A phenylalanine on a strand near the target's C-terminal end lies at the heart of this binding site, in a hydrophobic patch bordered by charged side chains. The target is the molybdopterin synthase sulfur carrier subunit from Alphaproteobacteria.

Target sequence: MKLLYFAWIRDDIGLDGEEISLPDGVKTVGELITLLKSRGDSYERGLRASEELKVAVNLEYANLDTPISDSDEVAFFPPVTGGKND

Starting binder, 69 residues: QRRRRLAEARRSVRDRFDNLTKRVQRAIANGESEVEGIEFDDDGSWDDIFKYLLREFKRMLEEAEAAEQ

Predicted starting complex, target first:
């Protein structure tokens, strides 16, 4: 599974993308976000306010309930109101 | 070389998307209601901008892939 991180998500995580093997118990976008946030503080910060994040699965608009598979490409974009202050 | 050019095209599209996202966020913080002719409001306009950006991303990738065929 390919992961893409955009904008301040990319800055916080320190990666513009990565490849992972999707665990069998992770079946939706929401569960994927929870998995990623458990990887460390940088992920937890980058994926904060997960209800407001914009997500694409295979470059199509998705939500937290959208089913995913190990062959998918998932992109994470920040909410319009942003999490970072100047 | 074909893989290299495709990778460069994907990076270019990604950079454009990142830049536009940052400009929209800055515009909203400044109280502006549009960026590059794209109007937006609180939540609804960002959804429209997001859908537009996804469509452009897919289009540019398809063109890059076709050029490598």
């Amino acid at each position: 599974m390919k992961l893409l991180y955009f904008a301040w998500i990319r800055d916080d995580i320190g990666l513009d993308g990565e490849e992972i093997s999707l665990p069998d118990g992770v079946k939706t976008v929401g569960e994927l976000i929870t998995l990623l946030k458990s990887r460390g503080d940088s992920y937890e910060r980058g994926l904060r306010a997960s209800e407001e994040l914009k997500v694409a699965v295979n470059l199509e608009y998705a939500n937290l309930d959208t089913p995913i598979s190990d062959s998918d490409e998932v992109a994470f974009f920040p909410p319009v109101t942003g999490g970072k202050n100047d | 070389q074909r893989r290299r050019r495709l990778a460069e095209a994907r990076r270019s599209v990604r950079d454009r998307f990142d830049n536009l996202t940052k400009r929209v966020q800055r515009a909203i913080a400044n109280g502006e209601s549009e960026v590059e002719g794209i109007e937006f409001d609180d939540d609804g306009s960002w959804d429209d901008i997001f859908k537009y950006l996804l469509r452009e991303f897919k289009r540019m990738l398809e063109e890059a892939e076709a050029a490598e065929q």

That phenylalanine is F77. The binder lays two helices over it and the target's nearby F6, L59 and Y61. Every structure and binding effect here is a computer prediction, not a measurement. Each trial mutates the parent sequence, meaning the best design so far, and mutations always refer to the binder.

## Trial 1: R14 and K58

R14→A removes an arginine that lies against target F6 and bonds to target D16, while K58→R changes a lysine touching target L59 and E60. S33→T and G44→E fall in loops without lasting contacts. Adding these mutations should make binding tighter, and all are carried forward. A14 still touches F6, and R58 keeps the lysine's partners, so the salt bridge from position 14 appears dispensable.

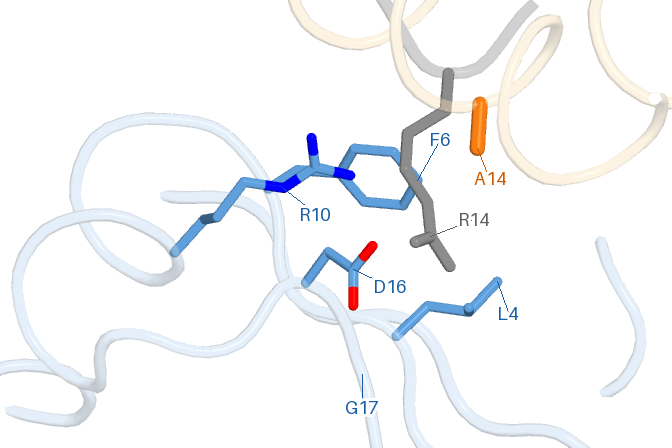
R14→A near target F6 and D16, with the old side chain gray, the new one orange and target residues blue. Dashes in these pictures mark polar contacts in a single prediction; the text counts only contacts that most of the models share.

## Trial 2: F17, F50 and L61

F17→E, F50→L and L61→G alter hydrophobic contacts: F17 covers target F6 and F77, F50 meets target K54, V55, Y61 and F77, and L61 touches target L59. Predicted affinity falls sharply, and the parent sequence stays. No reliable bound arrangement emerges. Burying a charge while shrinking nearby side chains is a plausible cause.

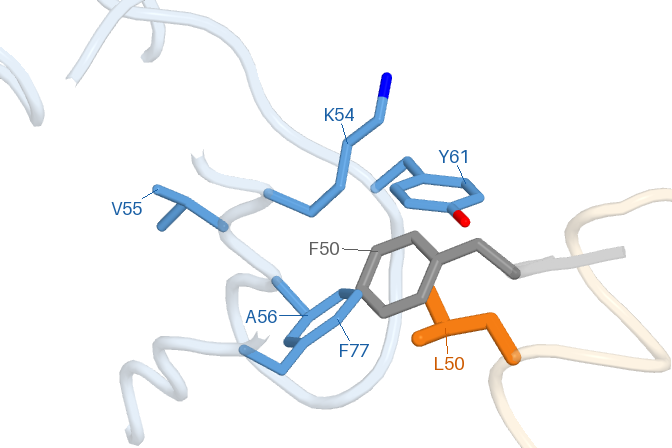
F50→L among target K54, Y61 and F77.

## Trial 3: Hydrophobic substitutions

T21→I, I28→L and A29→I change helix 1 residues near target F77, V80 and T81, respectively. L54→F enlarges a helix 2 residue resting on target A56, E60, Y61 and F77. The variant shows essentially unchanged binding in the model and is set aside. I21 now sits against F77 and F54 reaches target L59, but contacts lost by binder F50 and F57 may offset this.

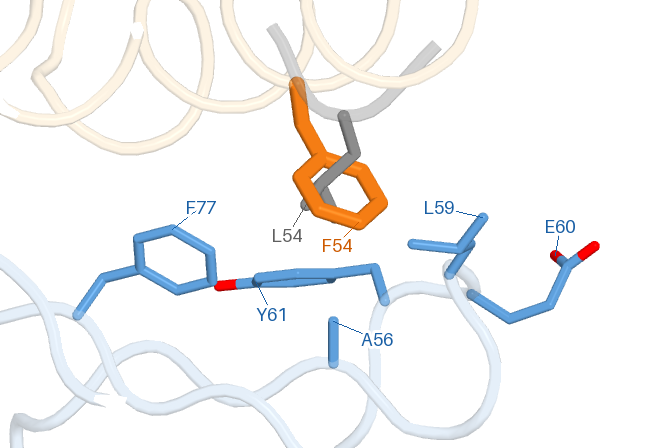
L54→F beside target A56, L59, E60 and F77.

## Trial 4: Rearranging charges

K22→H changes a contact with target A7, and D47→E lengthens the partner of target K54 and Y61. R58→F and L61→R replace neighbors of target L59, with R58 also pairing with target E60. These mutations should weaken binding, so they are dropped. The binder's placement becomes uncertain, perhaps because helix 2's salt bridges are disturbed.

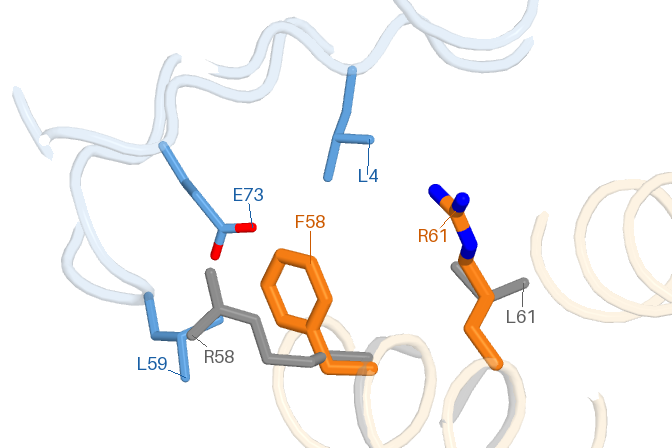
R58→F and L61→R near target L59 and E73, with the old binder laid onto the new pose.

## Trial 5: T21 and L61

T21→M replaces a threonine that only grazes target F77, and L61→R again replaces the leucine on target L59. The pair brings a predicted affinity gain and enters the parent sequence. M21 settles onto F77, while R61 keeps the L59 contact and forms a salt bridge with target E73. Arginine can lay its carbon chain on a hydrophobic surface while its tip reaches an acid. Either mutation, or both, may be responsible.

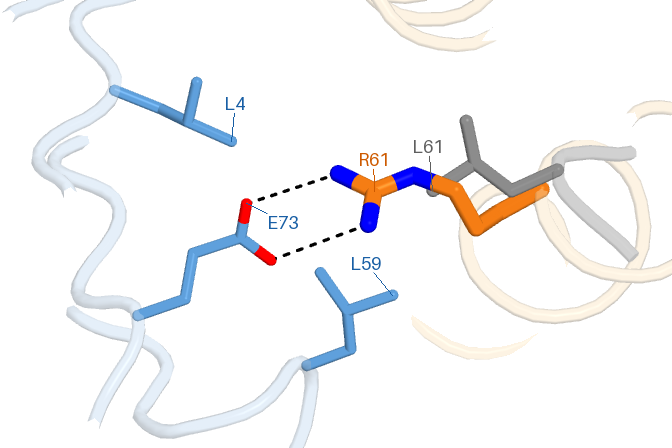
L61→R beside target L4, L59 and E73.

## Trial 6: Across both helices

D18→I removes an aspartate that touches target F6, pairs with target R10 and hydrogen-bonds to the backbone of target A7. I28→M, F50→L and R61→H alter contacts centered on target V80, F77 and E73, respectively. The variant shows much poorer predicted binding and is discarded. Without a trustworthy pose the cause is uncertain, but isoleucine cannot reproduce aspartate's polar bonds, and F50→L again accompanies a large loss.

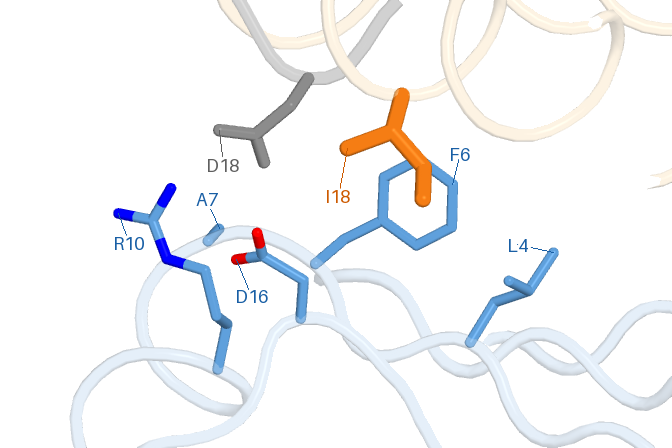
D18→I near target F6, A7 and R10.

## Trial 7: M21 and R58

M21→I puts a branched side chain at a contact with target F77. R58→H shortens a residue that lies along target L59 and hydrogen-bonds to its backbone. Together they should make binding far weaker, and neither is kept. The model cannot place this binder with confidence. Since I21 is tolerated in trial 3, albeit in different company, losing arginine's reach is the likelier cause.

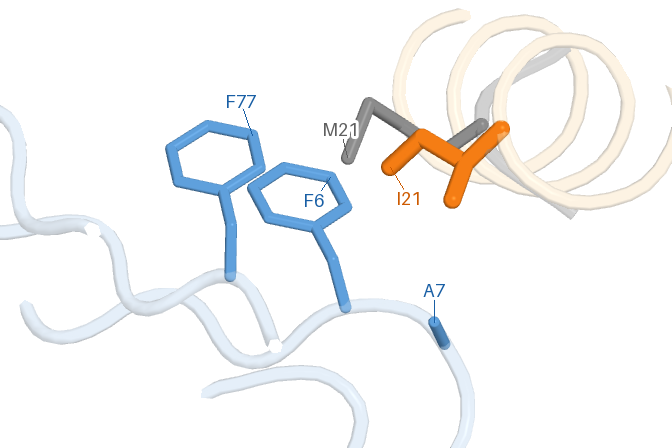
M21→I near target F6, A7 and F77.

## Trial 8: F57 and E65

F57→L trims a side chain on target F6 and L59, while E65→D lies off the interface. Predicted affinity is about level, and the parent sequence stands. L57 touches target L59 and F77, suggesting that this position can manage without an aromatic ring.

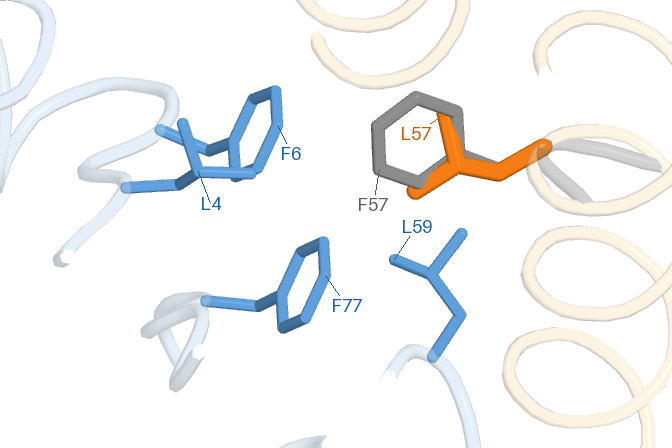
F57→L among target F6, L59 and F77.

## Trial 9: The chain termini

Q1→S, E65→D and E68→V change residues with no persistent target contact. The variant shows better computed binding and becomes the parent sequence. The new residues also stay clear of the target, so contacts do not explain the gain.

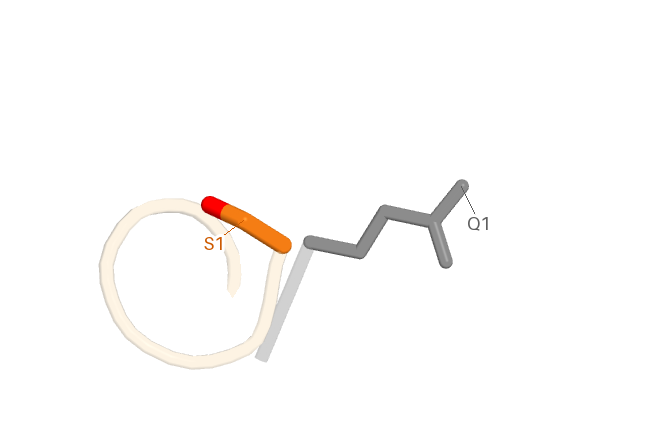
Q1→S, with no target residue close enough to draw.

## Trial 10: Charges on the helices

S12→R, E56→A and E62→A make the binder more positive at positions outside the interface. Adding them should make binding little different, and they are left behind. None gains a partner, and the lost contact between binder F57 and target L4 seems to matter little.

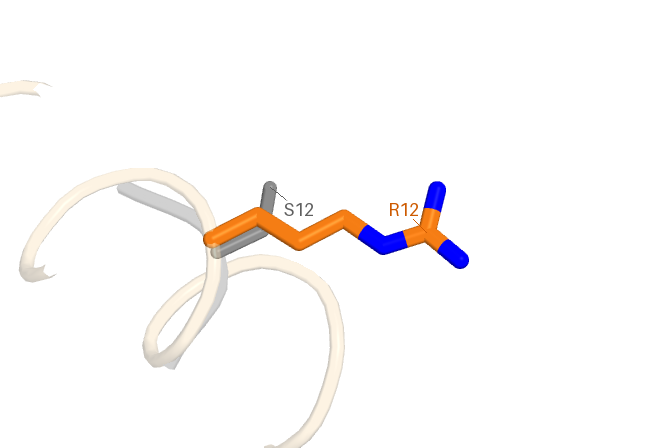
S12→R, with no target residue within drawing range.

## Trial 11: D18 and L54

D18→F replaces the polar partner of target A7 and R10. L54→E replaces the leucine nestled against target A56, L59, E60 and Y61. The result is a large predicted affinity loss, and the parent sequence is retained. No dependable complex is modelled. Both changes look mismatched: phenylalanine cannot form a salt bridge, and glutamate would be partly buried beside the acidic E60.

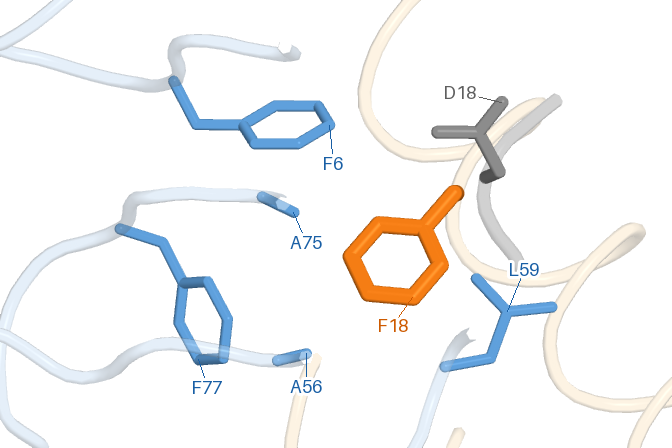
D18→F with target F6, L59 and F77, the old binder laid onto the new pose.

## Trial 12: F50 and R61

F50→W enlarges the ring against target K54, Y61 and F77, and R61→I replaces the arginine contacting target L59 and E73. The variant shows poorer predicted binding and is not kept. W50 has the same neighbors and I61 still touches L59, but the E73 salt bridge is gone. That loss may explain the result, though tryptophan's bulk could contribute.

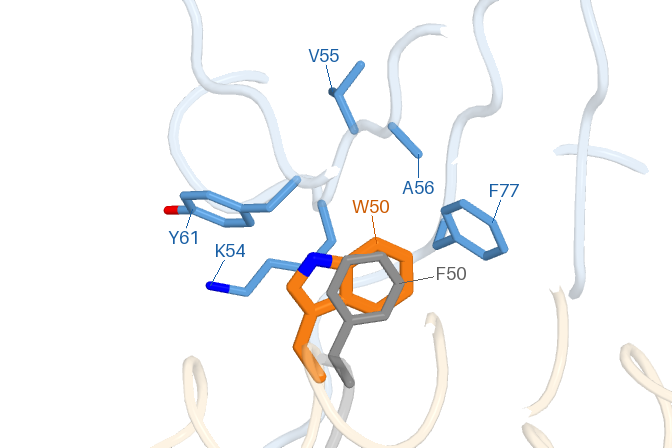
F50→W against target K54, Y61 and F77.

## Trial 13: Exchanging rings

D15→H removes a salt bridge to target R10, and R58→Y changes a partner of target L59. W46→Q and F50→H put polar groups where rings cover target K54, Y61, F77, P79 and V80. These mutations should weaken binding greatly, and all are dropped. The binder shifts: H15 loses touch, Q46 moves to target T81, and H50 trades Y61 for V80. Y58 hydrogen-bonds to target E73, but binder F17 leaves F77. Poorer hydrophobic coverage probably outweighs the new contacts.

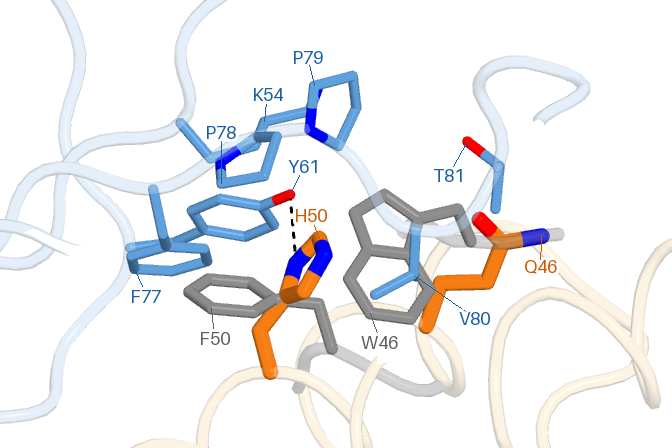
F50→H and W46→Q near target K54, F77, V80 and T81.

## Trial 14: Q25 and K51

Q25→F replaces a glutamine that skims target A7, W8 and P78 through V80, while K51→L changes a contact with target Y61. Predicted affinity hardly moves, so the parent sequence stays. F25 lies against A7, W8, P78 and V80, and L51 retains Y61, but binder R11 loses its salt bridge to target D16. The changes may cancel, or extra packing at this edge may be worth little.

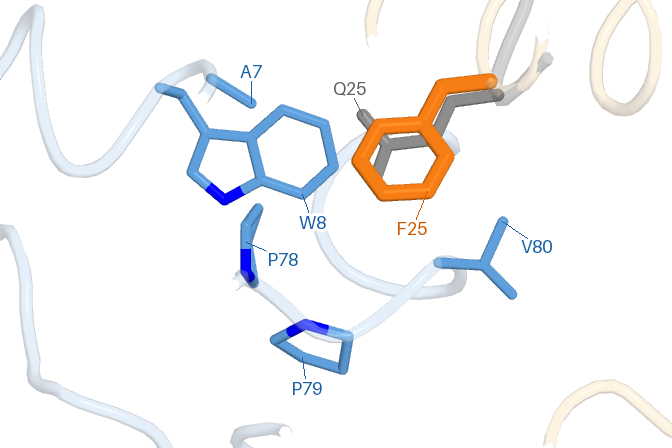
Q25→F near target A7, W8, P78 and V80.

## Trial 15: Outside the contact face

R2→Y, R3→E, D42→P and Y52→K all change residues without a regular target partner. The variant shows better modelled binding and is carried forward. The new side chains remain outside the interface, while binder W46 gains target T81 and binder F57 loses target L4. Proline might stiffen the loop, but the contacts offer no clear explanation.

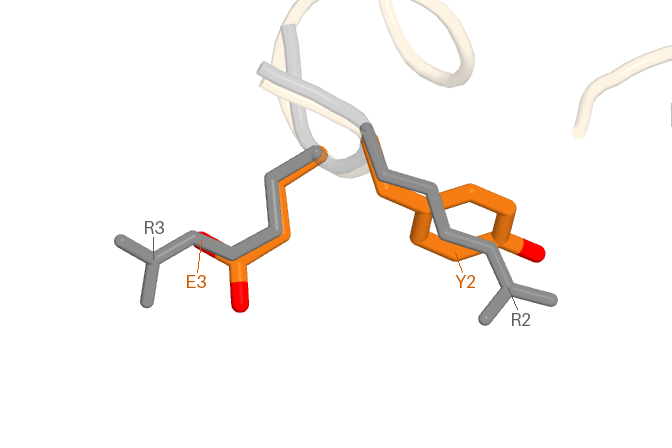
R2→Y and R3→E, with no target residue near enough to show.

## Trial 16: Around target F6

A14→L, F17→M and F57→Y alter side chains that converge on target F6, and D15→T removes a salt bridge to target R10. Adding them should make binding weaker, so the parent sequence stands. L14 additionally reaches target L4, M17 and Y57 keep their predecessors' partners, and T15 has none. Methionine may fit less well than a flat ring, or tyrosine's hydroxyl may be costly to bury.

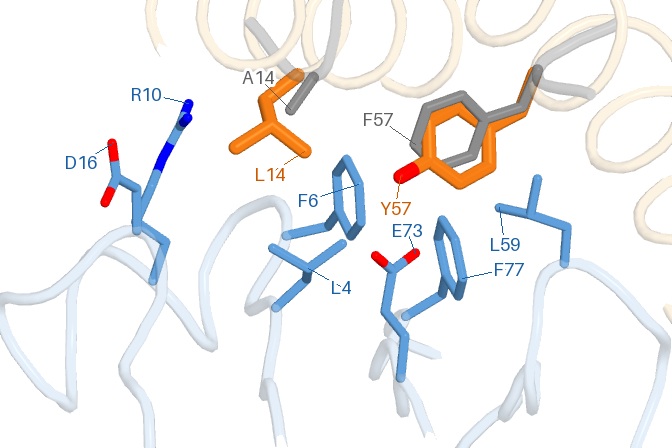
F57→Y and A14→L around target L4, F6, L59 and F77.

## Trial 17: I28 and F57

I28→H changes a residue now only brushing target V80, and F57→L replaces the ring on target F6, L59 and F77. Predicted affinity rises, and both join the parent sequence. H28 makes no lasting contact, L57 keeps the ring's partners, and binder L54 regains F77. Leucine may let the helices settle more closely, but F57→L brings no gain in trial 8, so it cannot take sole credit.

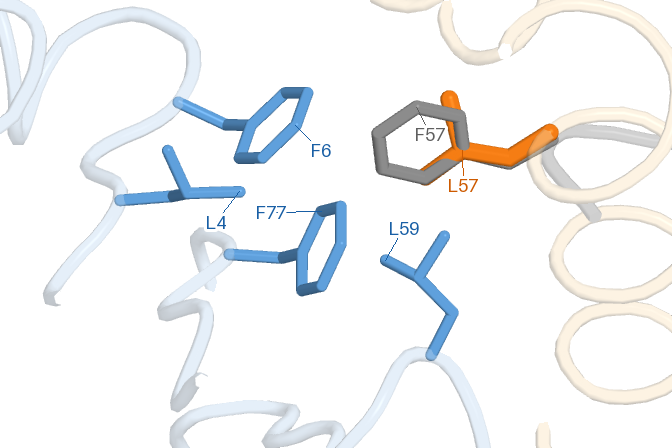
F57→L beside target L4, F6, L59 and F77.

## Trial 18: Peripheral charged residues

D15→I removes the aspartate's salt bridge to target R10, while K22→A, E36→D and E56→A change residues currently free of the target. The variant shows better predicted binding and becomes the parent sequence. I15 merely grazes R10, and the others remain unengaged. This salt bridge appears unnecessary, though the contacts leave the gain unexplained.

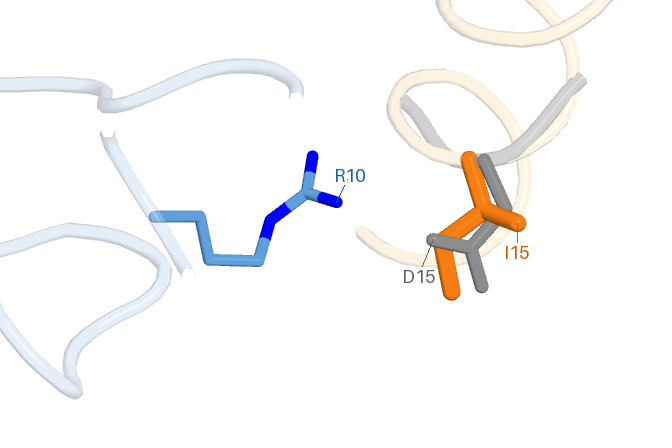
D15→I next to target R10.

## Trial 19: R11, I15, D47 and L54

R11→V and D47→L remove salt bridges to target D16 and K54, along with D47's hydrogen bond to target Y61. I15→T sits near target R10, and L54→G deletes the side chain on target A56, E60, Y61 and F77. These mutations should make binding much weaker and are rejected. No convincing pose remains, plausibly because polar anchors vanish while glycine leaves a cavity and loosens the helix.

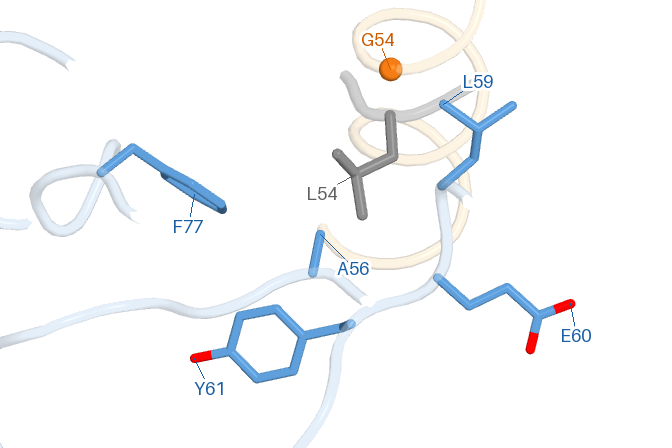
L54→G among target A56, E60, Y61 and F77.

## What this target wants

The best design is the one from trial 18, combining the mutations of trials 1, 5, 9, 15, 17 and 18. It is predicted to bind far better than the start, with a confidently modelled interface.

Final sequence: SYERRLAEARRSVAIRFDNLMARVQRAHANGETEVDGIEFDPDESWDDIFKKLLRALRRMREEADAAVQ

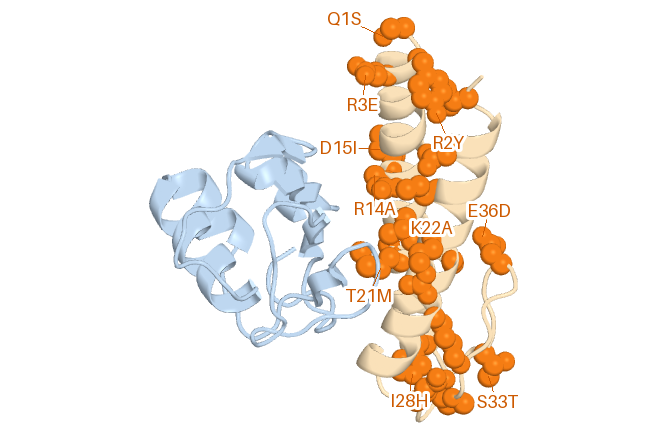
The final complex, with the target pale blue, the binder pale orange and side chains that differ from the start as orange spheres.

The predictions favor a hydrophobic center over target F6, L59, Y61 and F77. The binder supplies it with phenylalanines at 17 and 50, leucine at 54, methionine at 21, leucine or phenylalanine at 57, and a small alanine at 14. Binder W46 extends the cover to target K54 and V80.

Around that center, they favor specific polar partners: binder D18 for target R10 and the A7 backbone, binder D47 for target K54 and Y61, binder R58 for the target's L59 backbone, and binder R61 for target E73. Binder R11 also pairs with target D16, whereas salt bridges from positions 14 and 15 appear expendable.

The predictions disfavor designs that put charge at binder positions 17 or 54, shrink F50, make W46 and F50 polar, reduce L54 to glycine, or trade the main polar partners for hydrophobic or aromatic residues. Extra hydrophobic bulk at 25 or 29 brings no evident benefit. Because the mutations come in groups, each preference for a single position remains an inference.